# Binder design against a Sphingomonas PAAR domain-containing protein

Target sequence: MIPSPLVTLDAVAVCPHGGRIAATSRGRVRVGRVPVVTMFDPCLIAGCPFFVGDRPDPCVSVRWVGRTTRVLIGGQPAVLQAGAGIALNAGQVPAGPVTIVGGQTRVAGA

Starting binder sequence: GFPDKDLSPKEISKELKKQVKKFRKAKSKKARKKIRKNIKILFRQMKKLGIEIKDEDAFIEDMAKNYEYFDGDTEFIFNIVQ

Predicted starting complex, target first:
């Protein structure tokens, strides 16, 4: 596996409709002052404006796919920037990929 | 010299914190250069464990700048558990 930059809380990530990922962290591992996001950390989507006809159908959460296989933080894999995330609506229906458009590039993991 | 054998993840984290503390206090260019070299040796061992650091000199400066924000149980960058 090729190392990929780790996702940290200050990453800018969007759903296909422009909603922003809002991650939280309970971990103590950081790059600089910013915590690393793990598979255990909740990741919600805010501000998705998607409608099906007249009915709002926003993306509300993320299912991460790209994670470390060698590195564990508190027993959990870290989320990788090169990995794909899947945006989900309230019914847990996939609505498309999460795109990471900004984030730290100093620390990579496998 | 400065370590000539592979360290465990815990030993790497402990030694890195020690070297960065020394780096923050070093006054001469010669002392700072030596400490950077020691830290880069630790980065090589971290690479064997699956962690890579890009732009190592800039990252060393960042760790030194943020040194006071780590508690006693938290590693500088990460707490590696394999």
């Amino acid at each position: 596996m090729i190392p990929s930059p780790l996702v940290t809380l200050d990453a800018v990530a969007v759903c296909p409709h422009g909603g922003r990922i809002a991650a939280t962290s309970r971990g103590r591992v950081r790059v600089g002052r910013v915590p690393v996001v793990t598979m255990f950390d909740p990741c919600l989507i805010a501000g998705c404006p998607f409608f099906v006809g007249d009915r709002p159908d926003p993306c509300v959460s993320v299912r991460w796919v790209g994670r470390t296989t060698r590195v564990l933080i508190g027993g959990q894999p870290a989320v990788l920037q090169a990995g794909a995330g899947i945006a989900l609506n309230a019914g847990q229906v996939p609505a498309g990929p999460v795109t990471i458009v900004g984030g730290q590039t100093r620390v990579a993991g496998a | 010299g400065f370590p000539d054998k592979d360290l465990s993840p815990k030993e790497i984290s402990k030694e890195l914190k020690k070297q960065v503390k020394k780096f923050r206090k070093a006054k001469s260019k010669k002392a700072r250069k030596k400490i950077r070299k020691n830290i880069k040796i630790l980065f090589r061992q971290m690479k064997k464990l699956g962690i890579e650091i890009k732009d190592e000199d800039a990252f060393i400066e960042d760790m030194a700048k943020n040194y006071e924000y780590f508690d006693g149980d938290t590693e500088f960058i990460f707490n590696i558990v394999q």

The target is a PAAR domain-containing protein from Sphingomonas, possibly a single domain of it, and the binder is an 82-residue miniprotein. All structures and effects on binding described here come from computational prediction, not laboratory testing.

The site mixes arginines with small hydrophobic side chains. In the starting model, binder residues G50 to K54 run alongside the target's C-terminal strand, making backbone hydrogen bonds to target A110, A108 and R106. Binder F59 and D62, in helix 3, meet target R106. Helix 4 approaches the target loop from R28 to R33, and the end of helix 2 reaches target R70.

## The paired strands and neighbouring helices

G50→E/F70→H/D71→N/I77→K is predicted to make the binder stick less tightly than the starting design. The model cannot place this variant reliably. G50 had a backbone hydrogen bond to target A110, and D71 a salt bridge to target R28 that neutral asparagine cannot make. F70 and I77 only grazed the target, but a lysine at 77 would bring positive charge near target R30. Any of these could contribute, and the starting design stays.

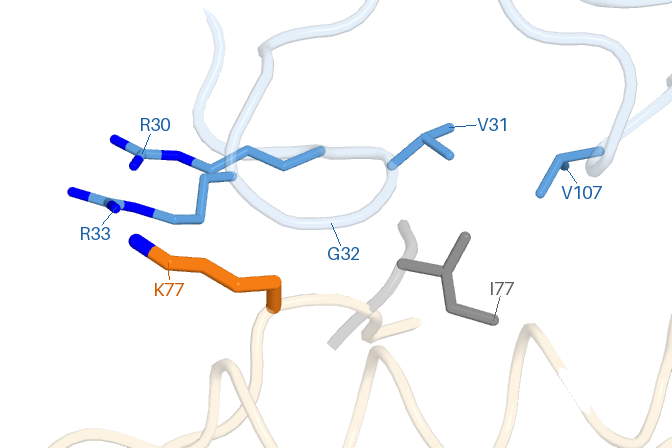
I77→K near target R30, V31 and V107, overlaid on the earlier pose, with the old side chain gray, the new one orange and target residues blue. Dashes in these pictures mark polar contacts in a single prediction; the description keeps to bonds found in a majority of the models.

Set against the starting design, I53→F/F59→L/Y69→T has inferior predicted binding. No dependable arrangement emerges. Binder I53 and F59 both rested against target V107, with F59 also covering R106, while Y69 lay against target R33. Enlarging one side chain and shrinking the other two may spoil that fit.

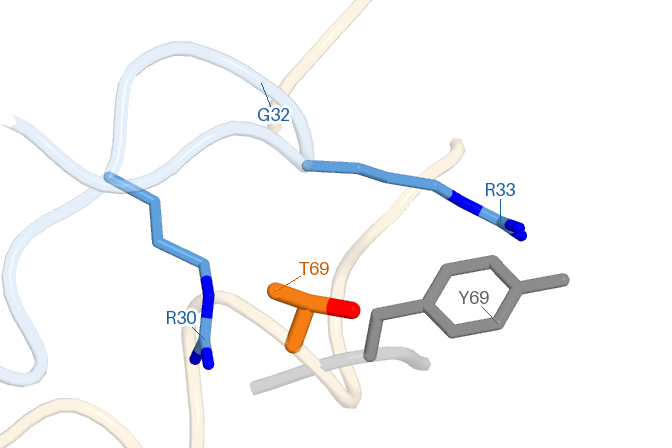
Y69→T beside target R30, G32 and R33.

Against the target, E52→K/D71→A/N79→D is modelled to perform worse than the starting design. Its position is uncertain too. E52 bonded to target A108 through its backbone, which lysine could also do, and N79 only brushed target L72. D71→A removes the charge that paired with target R28, and E52→K adds a positive one, a plausibly poor exchange at an arginine-rich site.

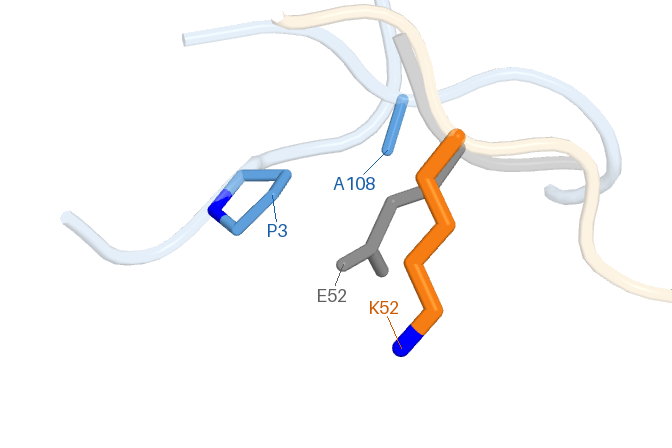
E52→K beside target P3 and A108.

The predicted outcome of L49→M/I53→V/N66→S/F78→M is a loss of binding. The model again settles on no clear complex. Valine and serine offer less surface where binder I53 met target V107 and N66 met target G32 and R33. L49 was marginal, near target R70 and V71, and F78 had no persistent contact. The mutations' separate effects are unknown.

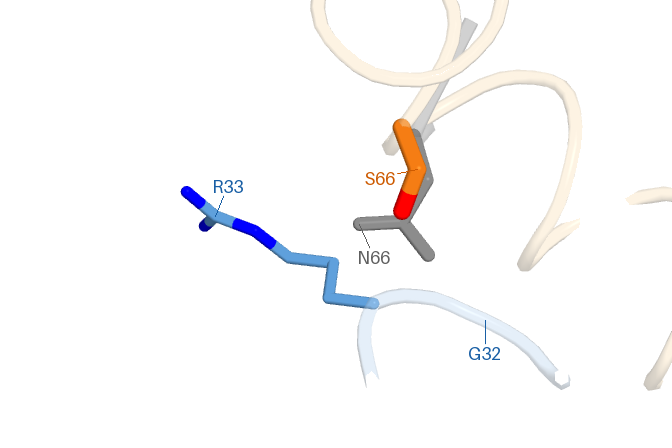
N66→S beside target G32 and R33.

## Helix 4 and the target surface around V29

The T74→E variant is dropped, with weaker predicted binding. Threonine just reached target R28, and the glutamate variant cannot be positioned with confidence. An acid near an arginine might look helpful, so the contacts do not explain this result.

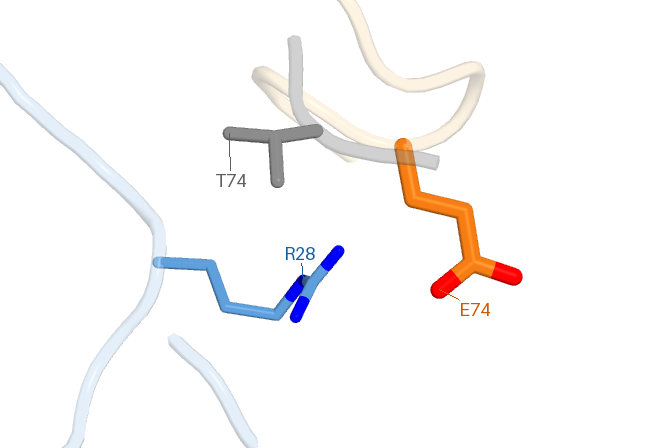
T74→E near target R28, with the variant overlaid on the earlier pose.

E56→Q/D73→F/E75→L greatly strengthens predicted binding and becomes the best design so far. Position 56 stays out of contact. D73 had grazed target R28, whereas F73 lightly meets target R30 and V107, and L75 comes just within reach of R28, where E75 had no lasting contact.

The binder also shifts on the target. Binder N66 and Y69 leave target R33, Y69 gains contact with target G32 and a hydrogen bond to R106, and D71 gains a salt bridge to target R30. Replacing two acids with hydrophobic residues may let helix 4 settle against nonpolar surface, though the gain belongs to the three mutations together.

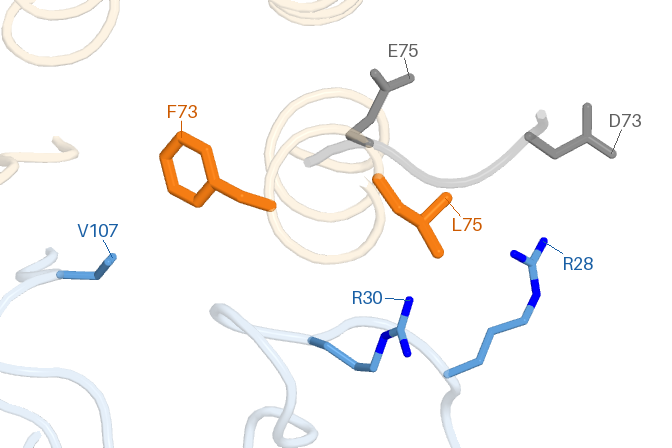
D73→F/E75→L near target R28, R30 and V107, with the old binder overlaid on the new pose.

F76→L is predicted to make the binder stick more tightly, and it is carried forward. In the shifted arrangement, F76 lay among target L6, V29, V31, V36, I73 and V107. Leucine retains only L6 and V29, but binder L75 now rests on target V29, G72 makes a backbone hydrogen bond with target R30, and L49 bonds to target R70 through its backbone.

In exchange, binder N79 and I80 lose contact with target V29 and V71 respectively, and V81 loses its backbone bond to target L72. The smaller side chain probably lets the helix seat better, even though it touches less itself.

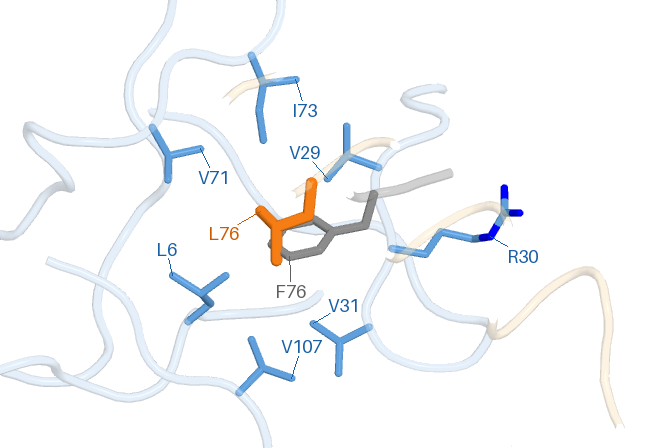
F76→L among target L6, V29, V31, I73 and V107.

Compared with the best design so far, L76→W has far inferior predicted binding. Leucine fitted against target L6 and V29, while tryptophan leaves the model without a reliable complex. Leucine ahead of phenylalanine, with tryptophan well behind leucine, suggests a hydrophobic recess with limited room.

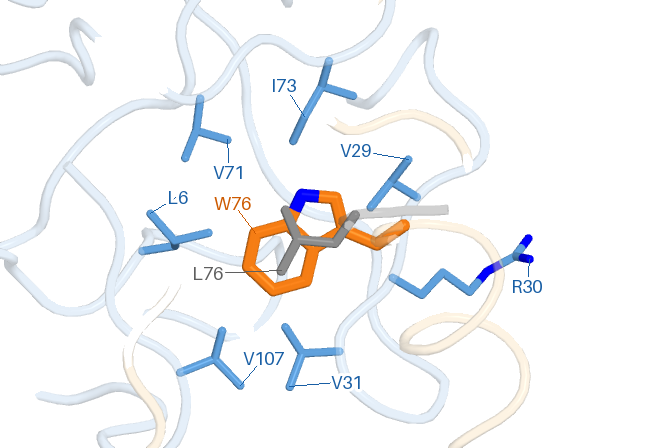
L76→W among target L6, V29, V31, I73 and V107.

## The binder's N-terminal loop

D4→Y performs on par with the best design so far in predicted binding. Neither side chain makes a lasting contact with the target, which fits the lack of effect. The mutation is not kept at this stage.

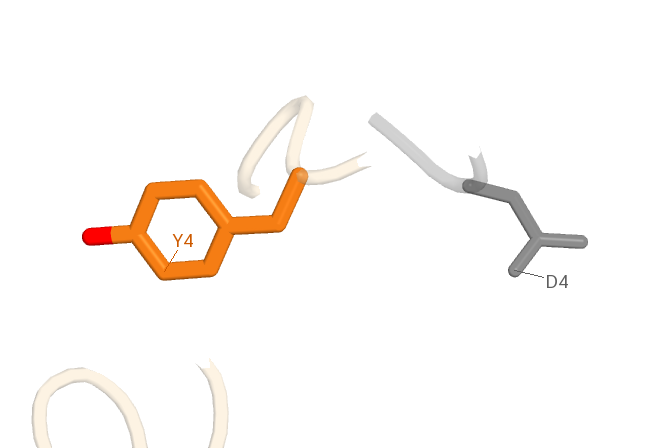
D4→Y with the old binder overlaid on the new pose and no target residue near enough to draw.

## The target's C-terminal strand and flanking loops

For I53→F/D55→W/L75→E, the computed outcome is a large loss of binding. The variant has no well-defined placement. I53 had rested on target V107, and D55 had skimmed target R106, so both mutations add bulk along the paired strands. L75→E restores an acid where leucine covered target R28 and V29. Losing that nonpolar contact is one plausible cause among several.

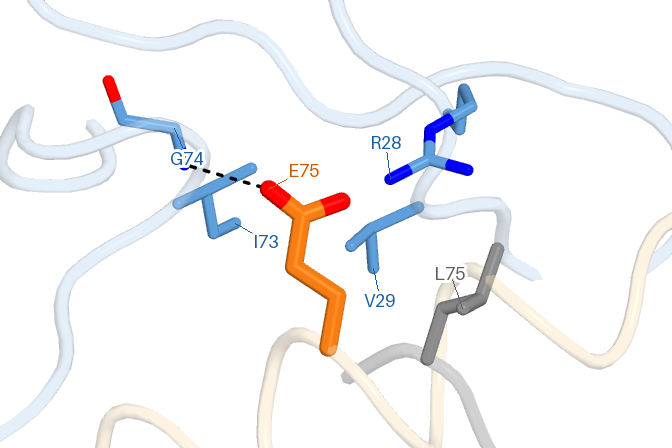
L75→E beside target R28, V29, I73 and G74.

The E52→L/Y69→N/I80→V variant is set aside, as it is predicted to bind far worse. L52 keeps the backbone bond to target A108 and adds contact with P3. N69 still meets target G32 but trades tyrosine's hydrogen bond to R106 for a bond and contact with R33. Position 80 remains peripheral, and binder D71 loses its salt bridge to target R30. The new contacts evidently do not compensate, though no single mutation can be blamed.

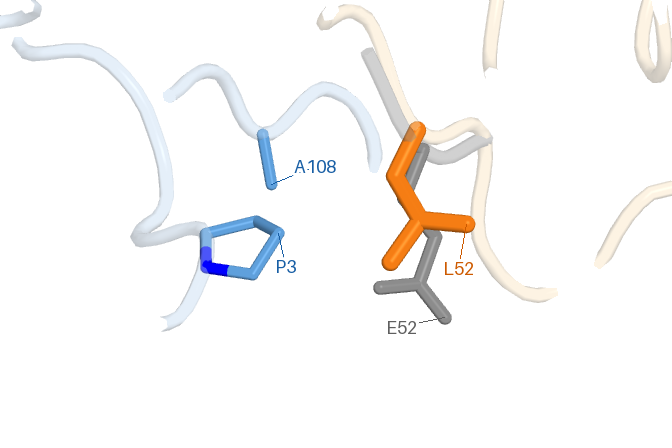
E52→L beside target P3 and A108.

N79→R sharply weakens predicted binding. Arginine keeps the backbone hydrogen bond with target L72 but loses asparagine's snug contact with L72 and I73. Elsewhere, binder L49, Y69 and D71 lose their links to target R70, G32 and R30 respectively, while D62 gains contact with target R106 and F73 with R30. A long, charged side chain seems to fit poorly here and unsettle the wider interface.

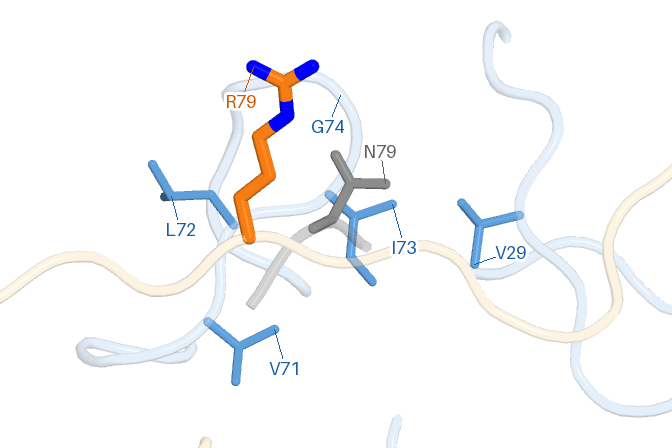
N79→R beside target V29, V71, L72, I73 and G74.

Put simply, F59→Y is expected to loosen the binder's hold. The ring still lies against target R106 and V107, but binder Y69 loses target G32 and the salt bridge from binder D71 to target R30 disappears. The added hydroxyl may be awkward in this close-fitting spot, nudging helix 4 aside.

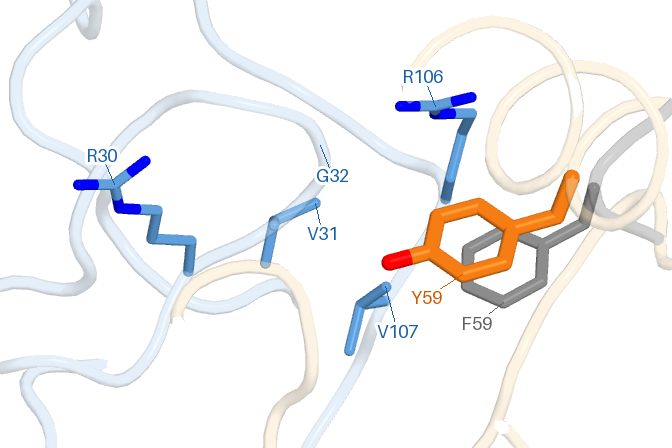
F59→Y among target R30, V31, G32, R106 and V107.

## The ends of helices 2 and 4

Measured against the best design so far by prediction, F73→W/N79→P/I80→M binds far worse. W73 grazes target V29 instead of R30 and V107. P79 loses all of asparagine's contacts with target L72 and I73, and proline has no backbone NH to donate a hydrogen bond. M80 gains firmer contact with target R70, and binder Y69 reaches R30, but the L49, Y69 and D71 links lost with N79→R go here too. Proline is a likely contributor, although it is not tested alone.

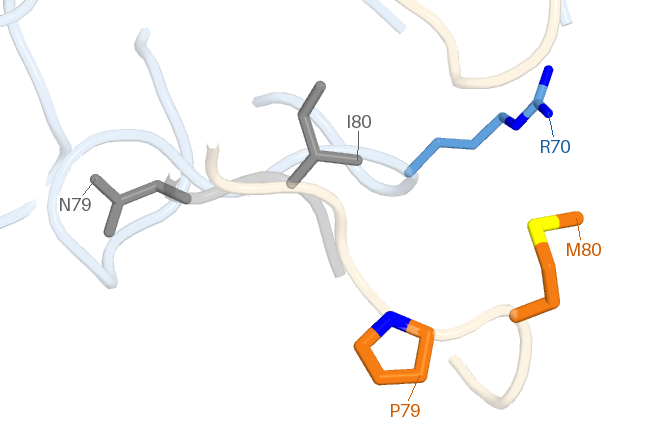
N79→P/I80→M near target R70, with the old binder overlaid on the new pose.

D4→Y/K48→R/Y67→F/T74→E outperforms the best design so far in predicted binding and replaces it. R48 makes a backbone hydrogen bond to target R70, which K48 by then only brushed. Positions 4, 67 and 74 have no persistent target contact before or after. Binder D55 gains close contact and a salt bridge with target R106, and V81 settles against target V71, while D71 loses its bridge to target R30.

The credit cannot be assigned to one mutation. D4→Y was neutral alone, and T74→E was unfavorable in the starting design, so its effect may depend on the surrounding sequence and pose.

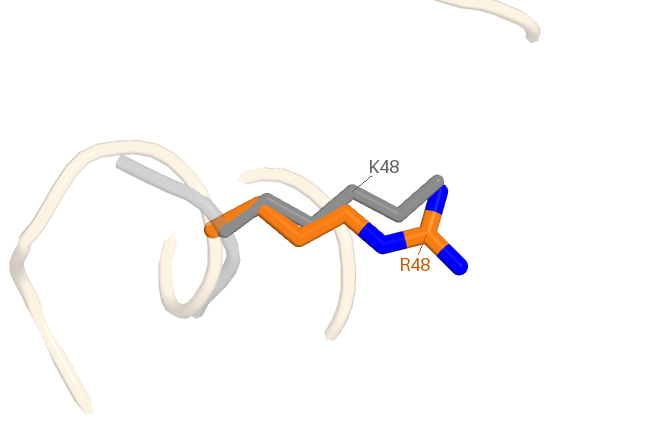
K48→R, with no target residue near enough to draw.

## Contacts around target R30, R106 and V107

G72→E brings a predicted loss of binding. Glutamate lies against target R30, but glycine's backbone hydrogen bond with that residue is gone, and binder F73 loses the contact it now had with target V107. Glycine probably permits a close backbone approach that a side chain obstructs, even one of complementary charge.

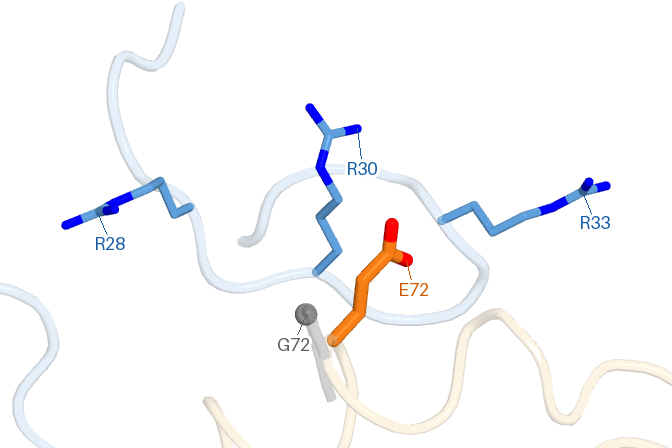
G72→E near target R28, R30 and R33.

The K54→D/Y69→D/I80→V variant is discarded, with much weaker predicted binding. The model finds no trustworthy placement. K54 had both a backbone bond and close contact with target R106, Y69 covered target G32 and R33, and I80 only skimmed target R70 and V71. Short aspartates may be unable to replace the surface of lysine and tyrosine, despite the nearby arginines.

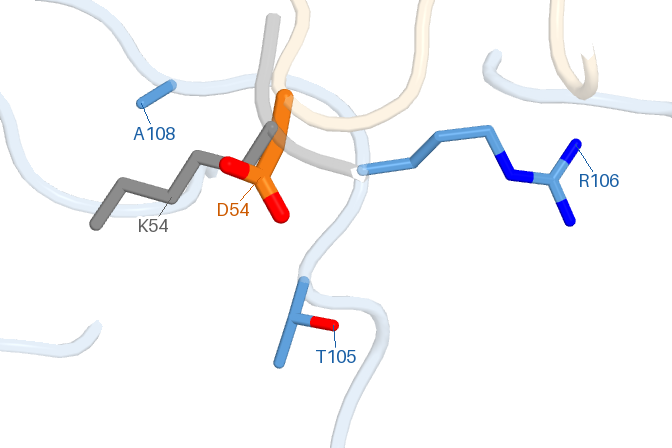
K54→D beside target T105, R106 and A108.

F73→E greatly weakens modelled binding. Phenylalanine rested on target V107, whereas glutamate makes no lasting contact. Binder L49 also loses its bond to target R70, and E52 and D55 lose their close contacts with target P3 and R106 respectively. This single mutation supports the idea that position 73 needs a nonpolar side chain, and that D73→F contributed to the earlier gain.

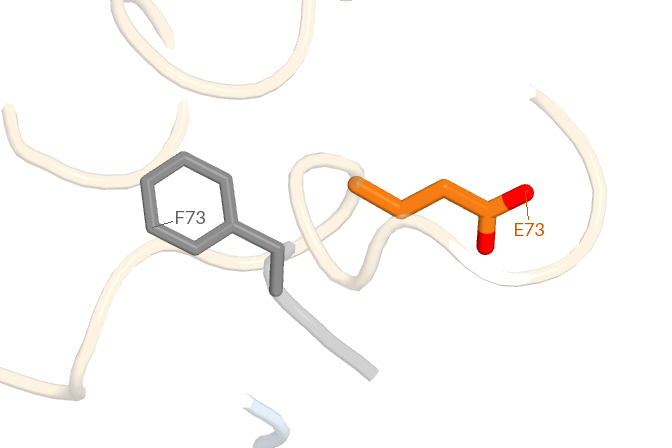
F73→E with the old binder overlaid on the new pose and no target residue near enough to draw.

G50→S/D55→S/F59→L is predicted to make the binder stick far less tightly. The resulting complex is poorly defined. Serine adds a side chain where G50 bonded to target A110, D55→S removes a salt bridge to target R106, and leucine replaces the ring that covered R106 and V107. Their combined loss may destabilize the strand pairing.

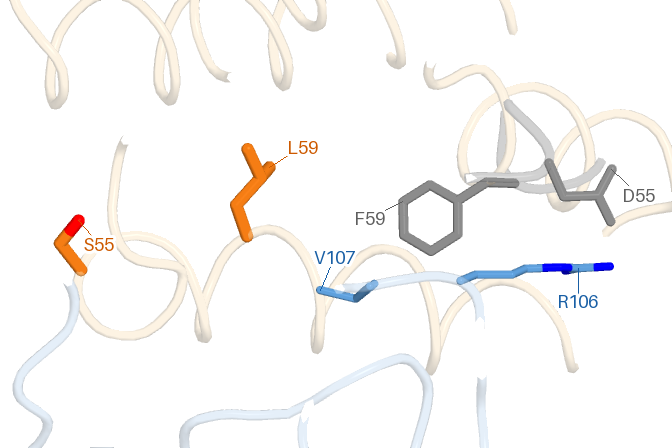
F59→L/D55→S beside target R106 and V107, with the variant overlaid on the earlier pose.

## What the target wants from a binder

The best design overall carries D4→Y/K48→R/E56→Q/Y67→F/D73→F/T74→E/E75→L/F76→L. It is predicted to bind far better than the starting design, with a confidently modelled interface.

Final binder sequence: GFPYKDLSPKEISKELKKQVKKFRKAKSKKARKKIRKNIKILFRQMKRLGIEIKDQDAFIEDMAKNFEYFDGFELLIFNIVQ

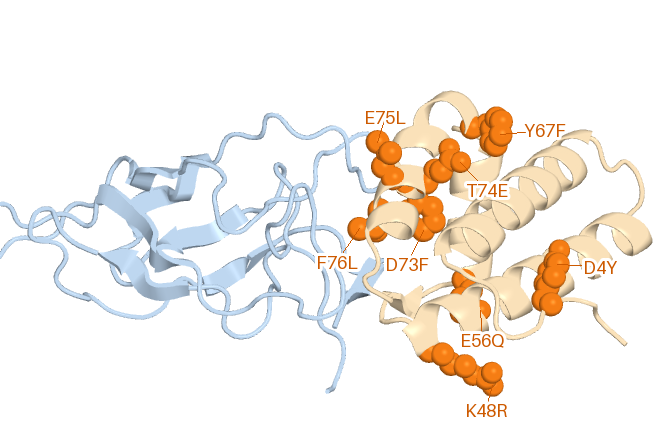
The final complex, with the target pale blue, the binder pale orange and side chains that differ from the start shown as orange spheres.

The predictions favor backbone pairing along the target's C-terminal strand, through binder G50, E52 and K54. Beside it, binder I51 covers target V71, while I53 and F59 cover V107. Phenylalanine is preferred to tyrosine at 59, and the acids D55 and D62 pair with target R106.

On helix 4, they favor nonpolar side chains of the right size: F73 against target V107, L75 against R28 and V29, and L76 against L6 and V29. Glycine at 72 allows a backbone bond to target R30. Binder N79 and V81 hold the target's R70 to I73 stretch, helped by backbone bonds from binder R48 and L49 to R70. Y69 covers target G32 and R33, though its replacements were only tried in combinations.

The predictions disfavor tryptophan at 76, arginine at 79 and glutamate at 72 or 73. Despite the target's many arginines, adding acids is no dependable route to better modelled binding, and backbone hydrogen bonds and well-fitted hydrophobic contacts appear to matter more.